Scientist: The target is polyribonucleotide nucleotidyltransferase from Pentapetalae, possibly just one domain: MSKCSPPPSKMLSKYAPLIHVMKVKPEKINLIIGSGGKKVKSIIEETGVEYIDTQDDGIVKITAKDQSSLEKSKAIISKLTMVPTVGDIYRERQRK

The starting antibody Fv, numbered sequentially along each chain, is: VH: QVQLQQSGAELVKPGASVKLSCKASGYTFTSYLMYWVKQRPGQGLEWIGEILPYDDDTNFNEKFKSKATLTVDKSSSTAYMQLSSLTSEDSAVYYCTRFPPARYWGQGTLVTVSA VL: DIQMTQSPASLSVSVGETVTITCRASENLYNKLAWYQQKQGKSPQLLVYAASKLEDGVPSRFSGSGSGTQYSLKINSLQSEDFGSYYCQHLGYSSPTFGGGTKLEIK

Every structure and outcome here is a computer prediction, not a measurement.

What does light Y93→L do? This CDR-L3 tyrosine lies against target I33, G37 and V40, and hydrogen bonds to G37 and T54.

Colleague: It is computed to be strongly unfavorable, and the mutant has no reliable placement on the target. Leucine keeps some hydrophobic bulk but lacks the ring and hydroxyl, which this site probably needs.

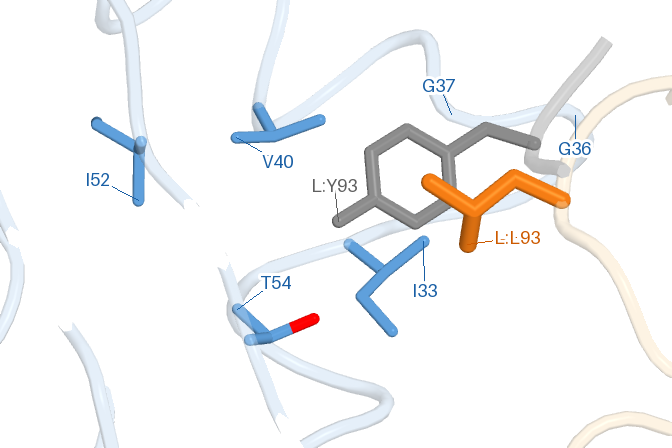
Light Y93→L near target I33, G37, V40 and T54, with the old side chain gray, the new one orange and target residues blue. Here and below, any dashes link polar atoms that lie close in one sampled model; the text goes by what most predictions agree on, which may be fewer bonds.

Scientist: What about heavy L52→A + Y54→F? In CDR-H2, they rest on the target's helical N30 and L31, respectively.

Colleague: The pair is computed to be very unfavorable, leaving the binding geometry uncertain. Lost leucine packing or the missing hydroxyl could be responsible; this mutant can't separate them.

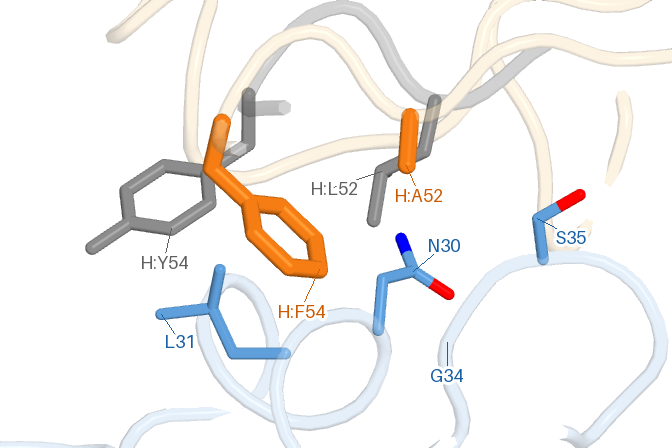
Heavy L52→A + Y54→F beside target N30, L31, G34 and S35.

Scientist: And heavy S31→K + N59→E? S31, in CDR-H1, touches target E27. N59, in CDR-H2, makes a backbone hydrogen bond with target S35 and contacts G36.

Colleague: Together they are computed to be highly unfavorable, with no dependable arrangement of the complex. Both put longer, charged side chains at close contacts, and either might fit poorly.

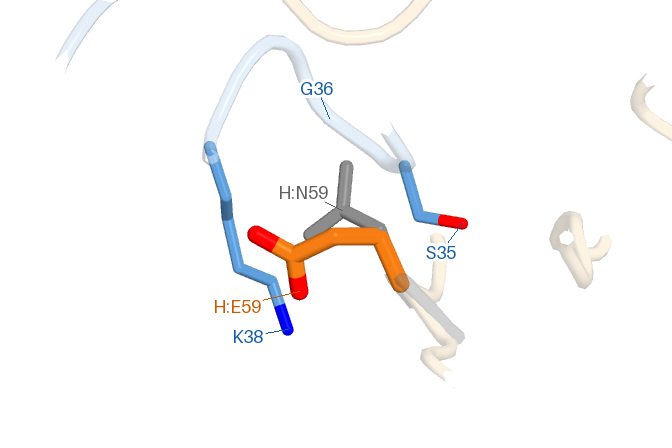
Heavy N59→E beside target S35, G36 and K38.

Scientist: Suppose light Y93→D replaces the tyrosine that spans target I33, V40 and T54.

Colleague: The computed effect is severely unfavorable, and docking becomes uncertain. A short, charged aspartate presumably can't cover that hydrophobic patch. With leucine also falling short, the site seems to want both bulk and a hydrogen-bonding tip.

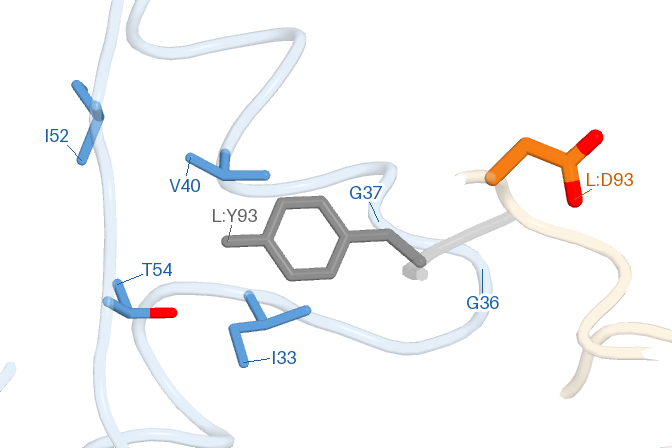
Light Y93→D, overlaid on the parent's pose, near target I33, G37, V40 and T54.

Scientist: How does heavy S31→R fare, where serine touches target E27?

Colleague: It is computed to be strongly unfavorable. A salt bridge with the glutamate looks plausible on paper, but no trustworthy complex emerges. Arginine may be too long for this spot beside the helix.

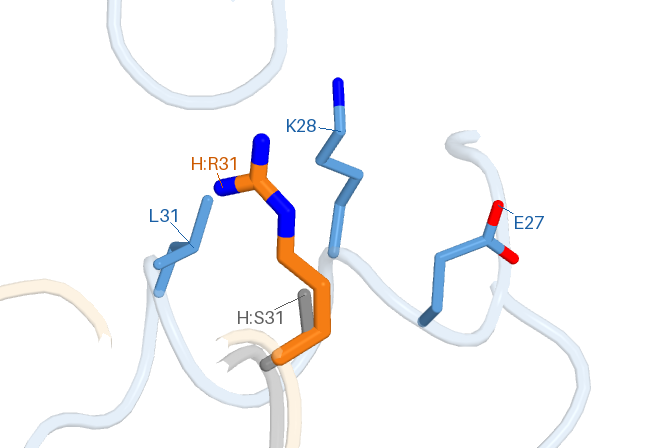
Heavy S31→R near target E27, K28 and L31.

Scientist: What happens with light Y30→D? That CDR-L1 tyrosine only grazes Y51 on a target strand.

Colleague: The replacement is computed to be very unfavorable, and the antibody's position is unresolved. So faint a contact hardly explains that, though the new negative charge might be repelled by nearby target D53.

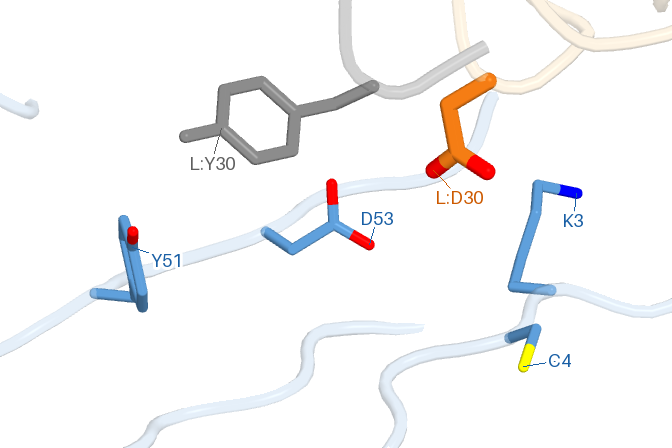
Light Y30→D with target K3, C4, Y51 and D53.

Scientist: Consider heavy E50→R + F99→L. E50, in CDR-H2, hydrogen bonds to the backbone of target G36, while F99, in CDR-H3, has a backbone hydrogen bond with target N30.

Colleague: This combination is computed to be heavily unfavorable, without a credible binding mode. Reversing the charge beside the target's glycine-rich loop is a suspect, but losing the phenylalanine ring could matter too.

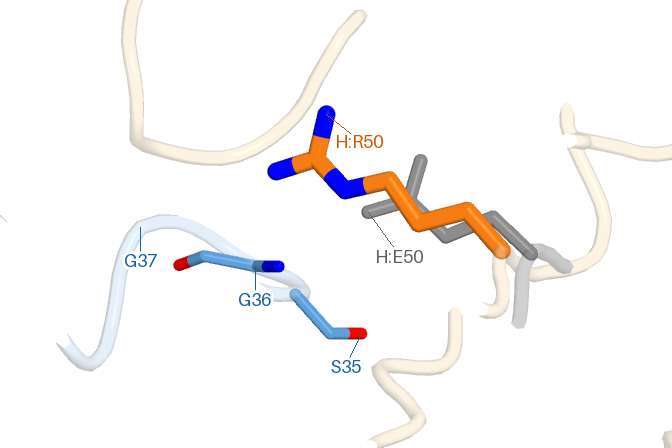
Heavy E50→R beside target S35, G36 and G37.

Scientist: And light K53→N, in CDR-L2, where lysine just brushes target Q55?

Colleague: It is computed to be strongly unfavorable, with the placement left in doubt. The contacts don't explain why. Perhaps the positive charge helps near the target's acidic D53 and D56.

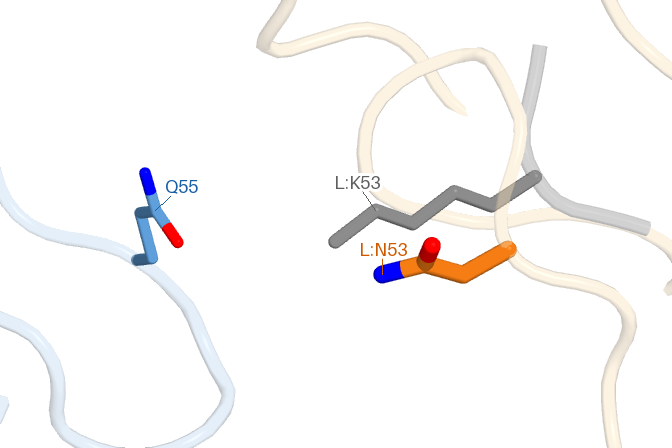
Light K53→N near target Q55.

Scientist: What does light Y30→K make of the faint contact with target Y51?

Colleague: This one is computed to be about neutral, so the parent stays. Lysine finds no lasting partner. Elsewhere, heavy E50 gains a hydrogen bond to target S35, and heavy P101 loses contact with target D56. The ring seems dispensable, so aspartate's trouble was more likely its charge.

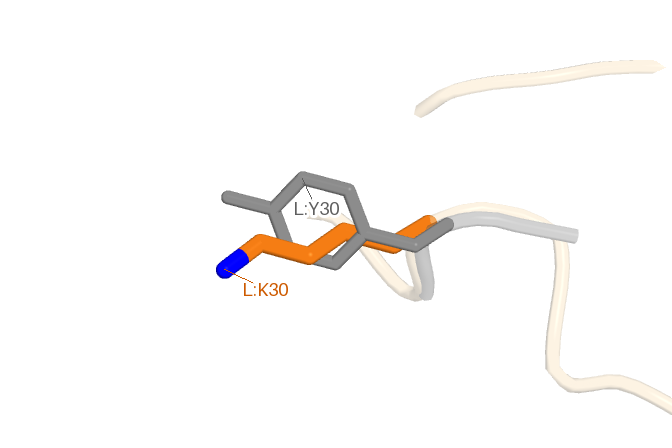
Light Y30→K, with the parent overlaid on the mutant's pose and no target residue near enough to draw.

Scientist: What about heavy E50→R alone, at the hydrogen bond to target G36?

Colleague: By itself it is computed to be very unfavorable, again with no reliable complex. A carboxylate can accept a hydrogen bond from a backbone NH, whereas the bulkier arginine is a donor, which probably mismatches this loop. That could account for the earlier pair, leaving heavy F99→L unjudged.

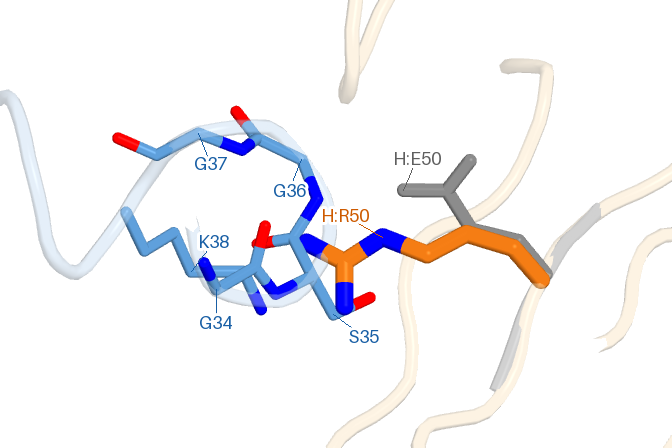
Heavy E50→R, overlaid on the parent's pose, beside target G34 through K38.

Scientist: How about heavy S31→E, next to target E27?

Colleague: It is computed to be unfavorable, though less so than arginine, and its contacts are uncertain. Repulsion from E27 may contribute, but since both charges fare poorly, side-chain length may be the shared problem.

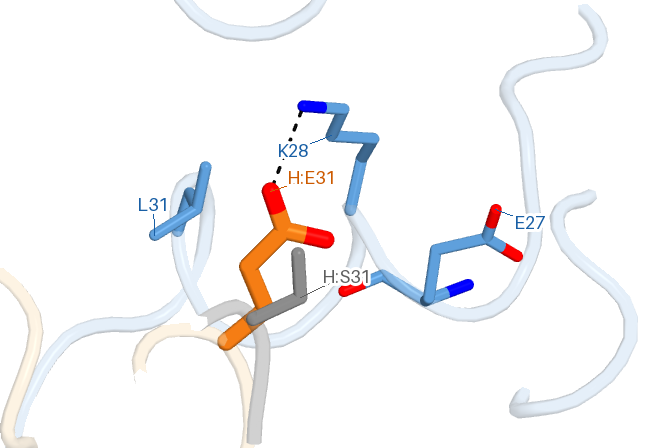
Heavy S31→E near target E27, K28 and L31.

Scientist: And heavy P100→Y? This CDR-H3 proline scarcely reaches target N30 and D56.

Colleague: The mutant is computed to be strongly favorable and becomes the parent. Tyrosine lies against target I29, Q55 and D56 and hydrogen bonds to the T54 backbone, while light Y49 gains contact with D56. The benefit could come from these contacts or from freeing the loop of proline's constraint.

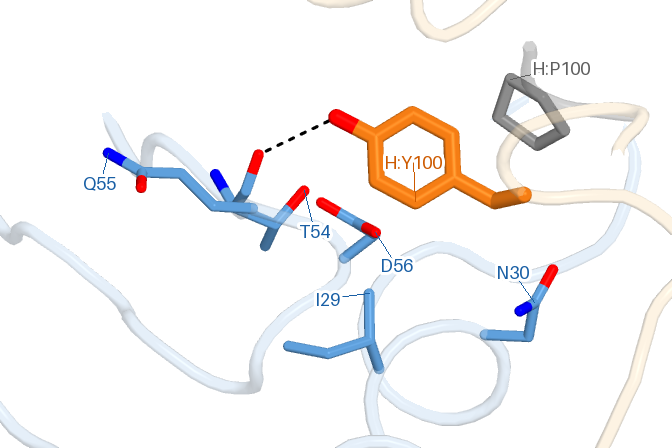
Heavy P100→Y among target I29, N30, T54, Q55 and D56.

Scientist: Then what does heavy Y100→L do, in place of the ring touching target I29, T54, Q55 and D56?

Colleague: It is computed to be essentially neutral, and tyrosine is kept. Leucine only skims target N30 and D56, much as proline did, yet roughly matches tyrosine. That suggests removing proline matters more than the ring's particular contacts.

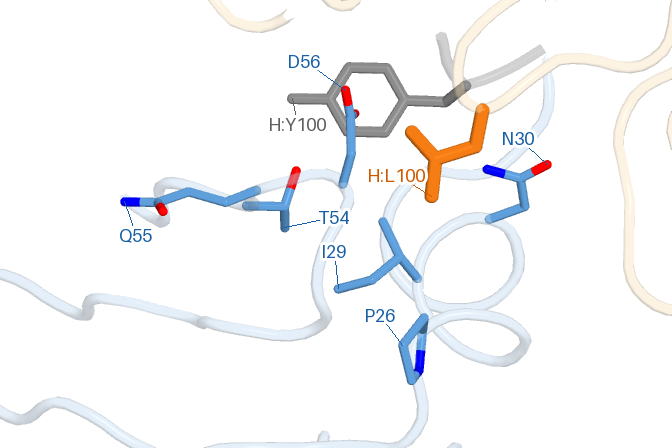
Heavy Y100→L near target I29, N30, T54, Q55 and D56.

Scientist: What about heavy S31→N, at the serine resting on target E27?

Colleague: That is computed to be favorable, and it joins heavy Y100 in the parent. Asparagine hydrogen bonds to the backbone of target E27 and leans on L31. A compact, neutral amide apparently fits where longer, charged side chains don't.

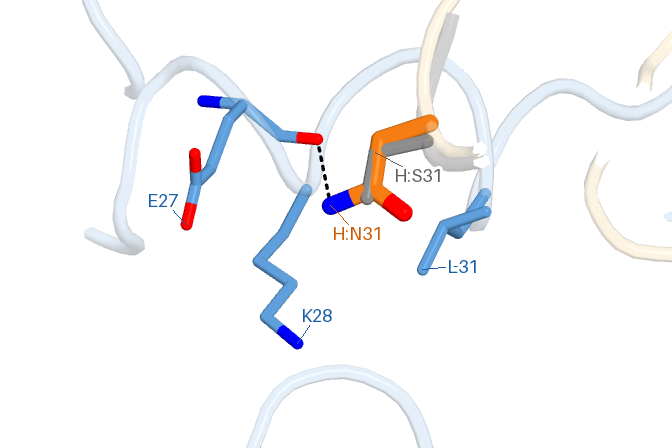
Heavy S31→N near target E27, K28 and L31.

Scientist: And heavy L33→I + light Y30→R? In this parent, heavy L33 of CDR-H1 contacts target N30 and S35, with a backbone hydrogen bond to N30. Light Y30 rests on target Y51.

Colleague: The pair is computed to be favorable and is carried forward. Isoleucine keeps both N30 interactions but loses S35, and arginine lies against Y51. Heavy Y100 gives up its T54 hydrogen bond and Q55 contact. These changes don't explain the gain, and neither replacement can be credited alone.

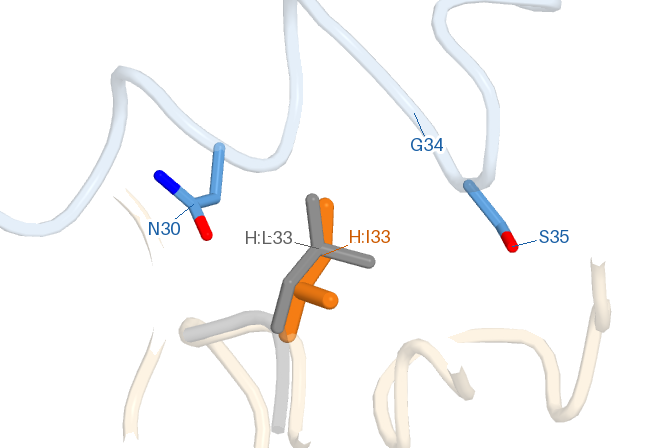
Heavy L33→I beside target N30, G34 and S35.

Scientist: Which design comes out best overall?

Colleague: The one with heavy S31→N + L33→I + P100→Y and light Y30→R. It is computed to be far more favorable than the start, with a confidently modelled interface: VH: QVQLQQSGAELVKPGASVKLSCKASGYTFTNYIMYWVKQRPGQGLEWIGEILPYDDDTNFNEKFKSKATLTVDKSSSTAYMQLSSLTSEDSAVYYCTRFYPARYWGQGTLVTVSA VL: DIQMTQSPASLSVSVGETVTITCRASENLRNKLAWYQQKQGKSPQLLVYAASKLEDGVPSRFSGSGSGTQYSLKINSLQSEDFGSYYCQHLGYSSPTFGGGTKLEIK

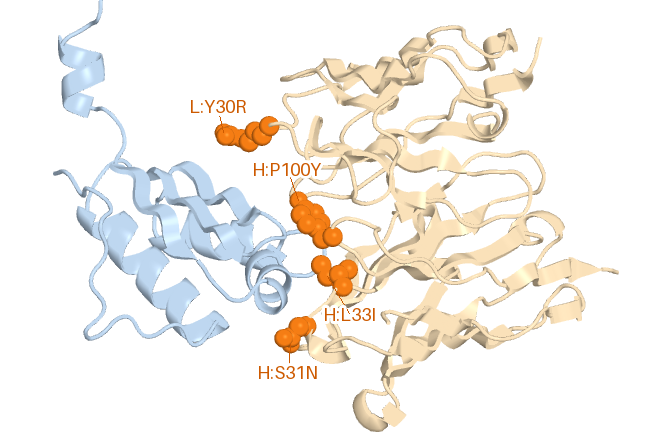
The final complex, with the target pale blue, the binder pale orange and side chains differing from the start as orange spheres.

Scientist: So what does this target want from a binder?

Colleague: The predictions favor tyrosine at light 93, covering target I33, V40 and Y51 and hydrogen bonding to I52 and T54. They favor glutamate at heavy 50 against the G36 backbone, asparagine at heavy 31 beside E27 and L31, and tyrosine or leucine over proline at heavy 100.

Heavy L52 and Y54 both cover target L31 in the final model, and heavy N59 meets S35 and G36, though none was changed alone. Three modelled salt bridges, never varied, also support the interface: heavy D57 with target K38, heavy R103 with target D56, and light K32 with target D53.

The predictions favor keeping lysine at light 53, tolerate it at light 30, and favor arginine at light 30 together with isoleucine at heavy 33. They argue against long, charged side chains at heavy 31, arginine at heavy 50, aspartate at light 30, and leucine or aspartate at light 93.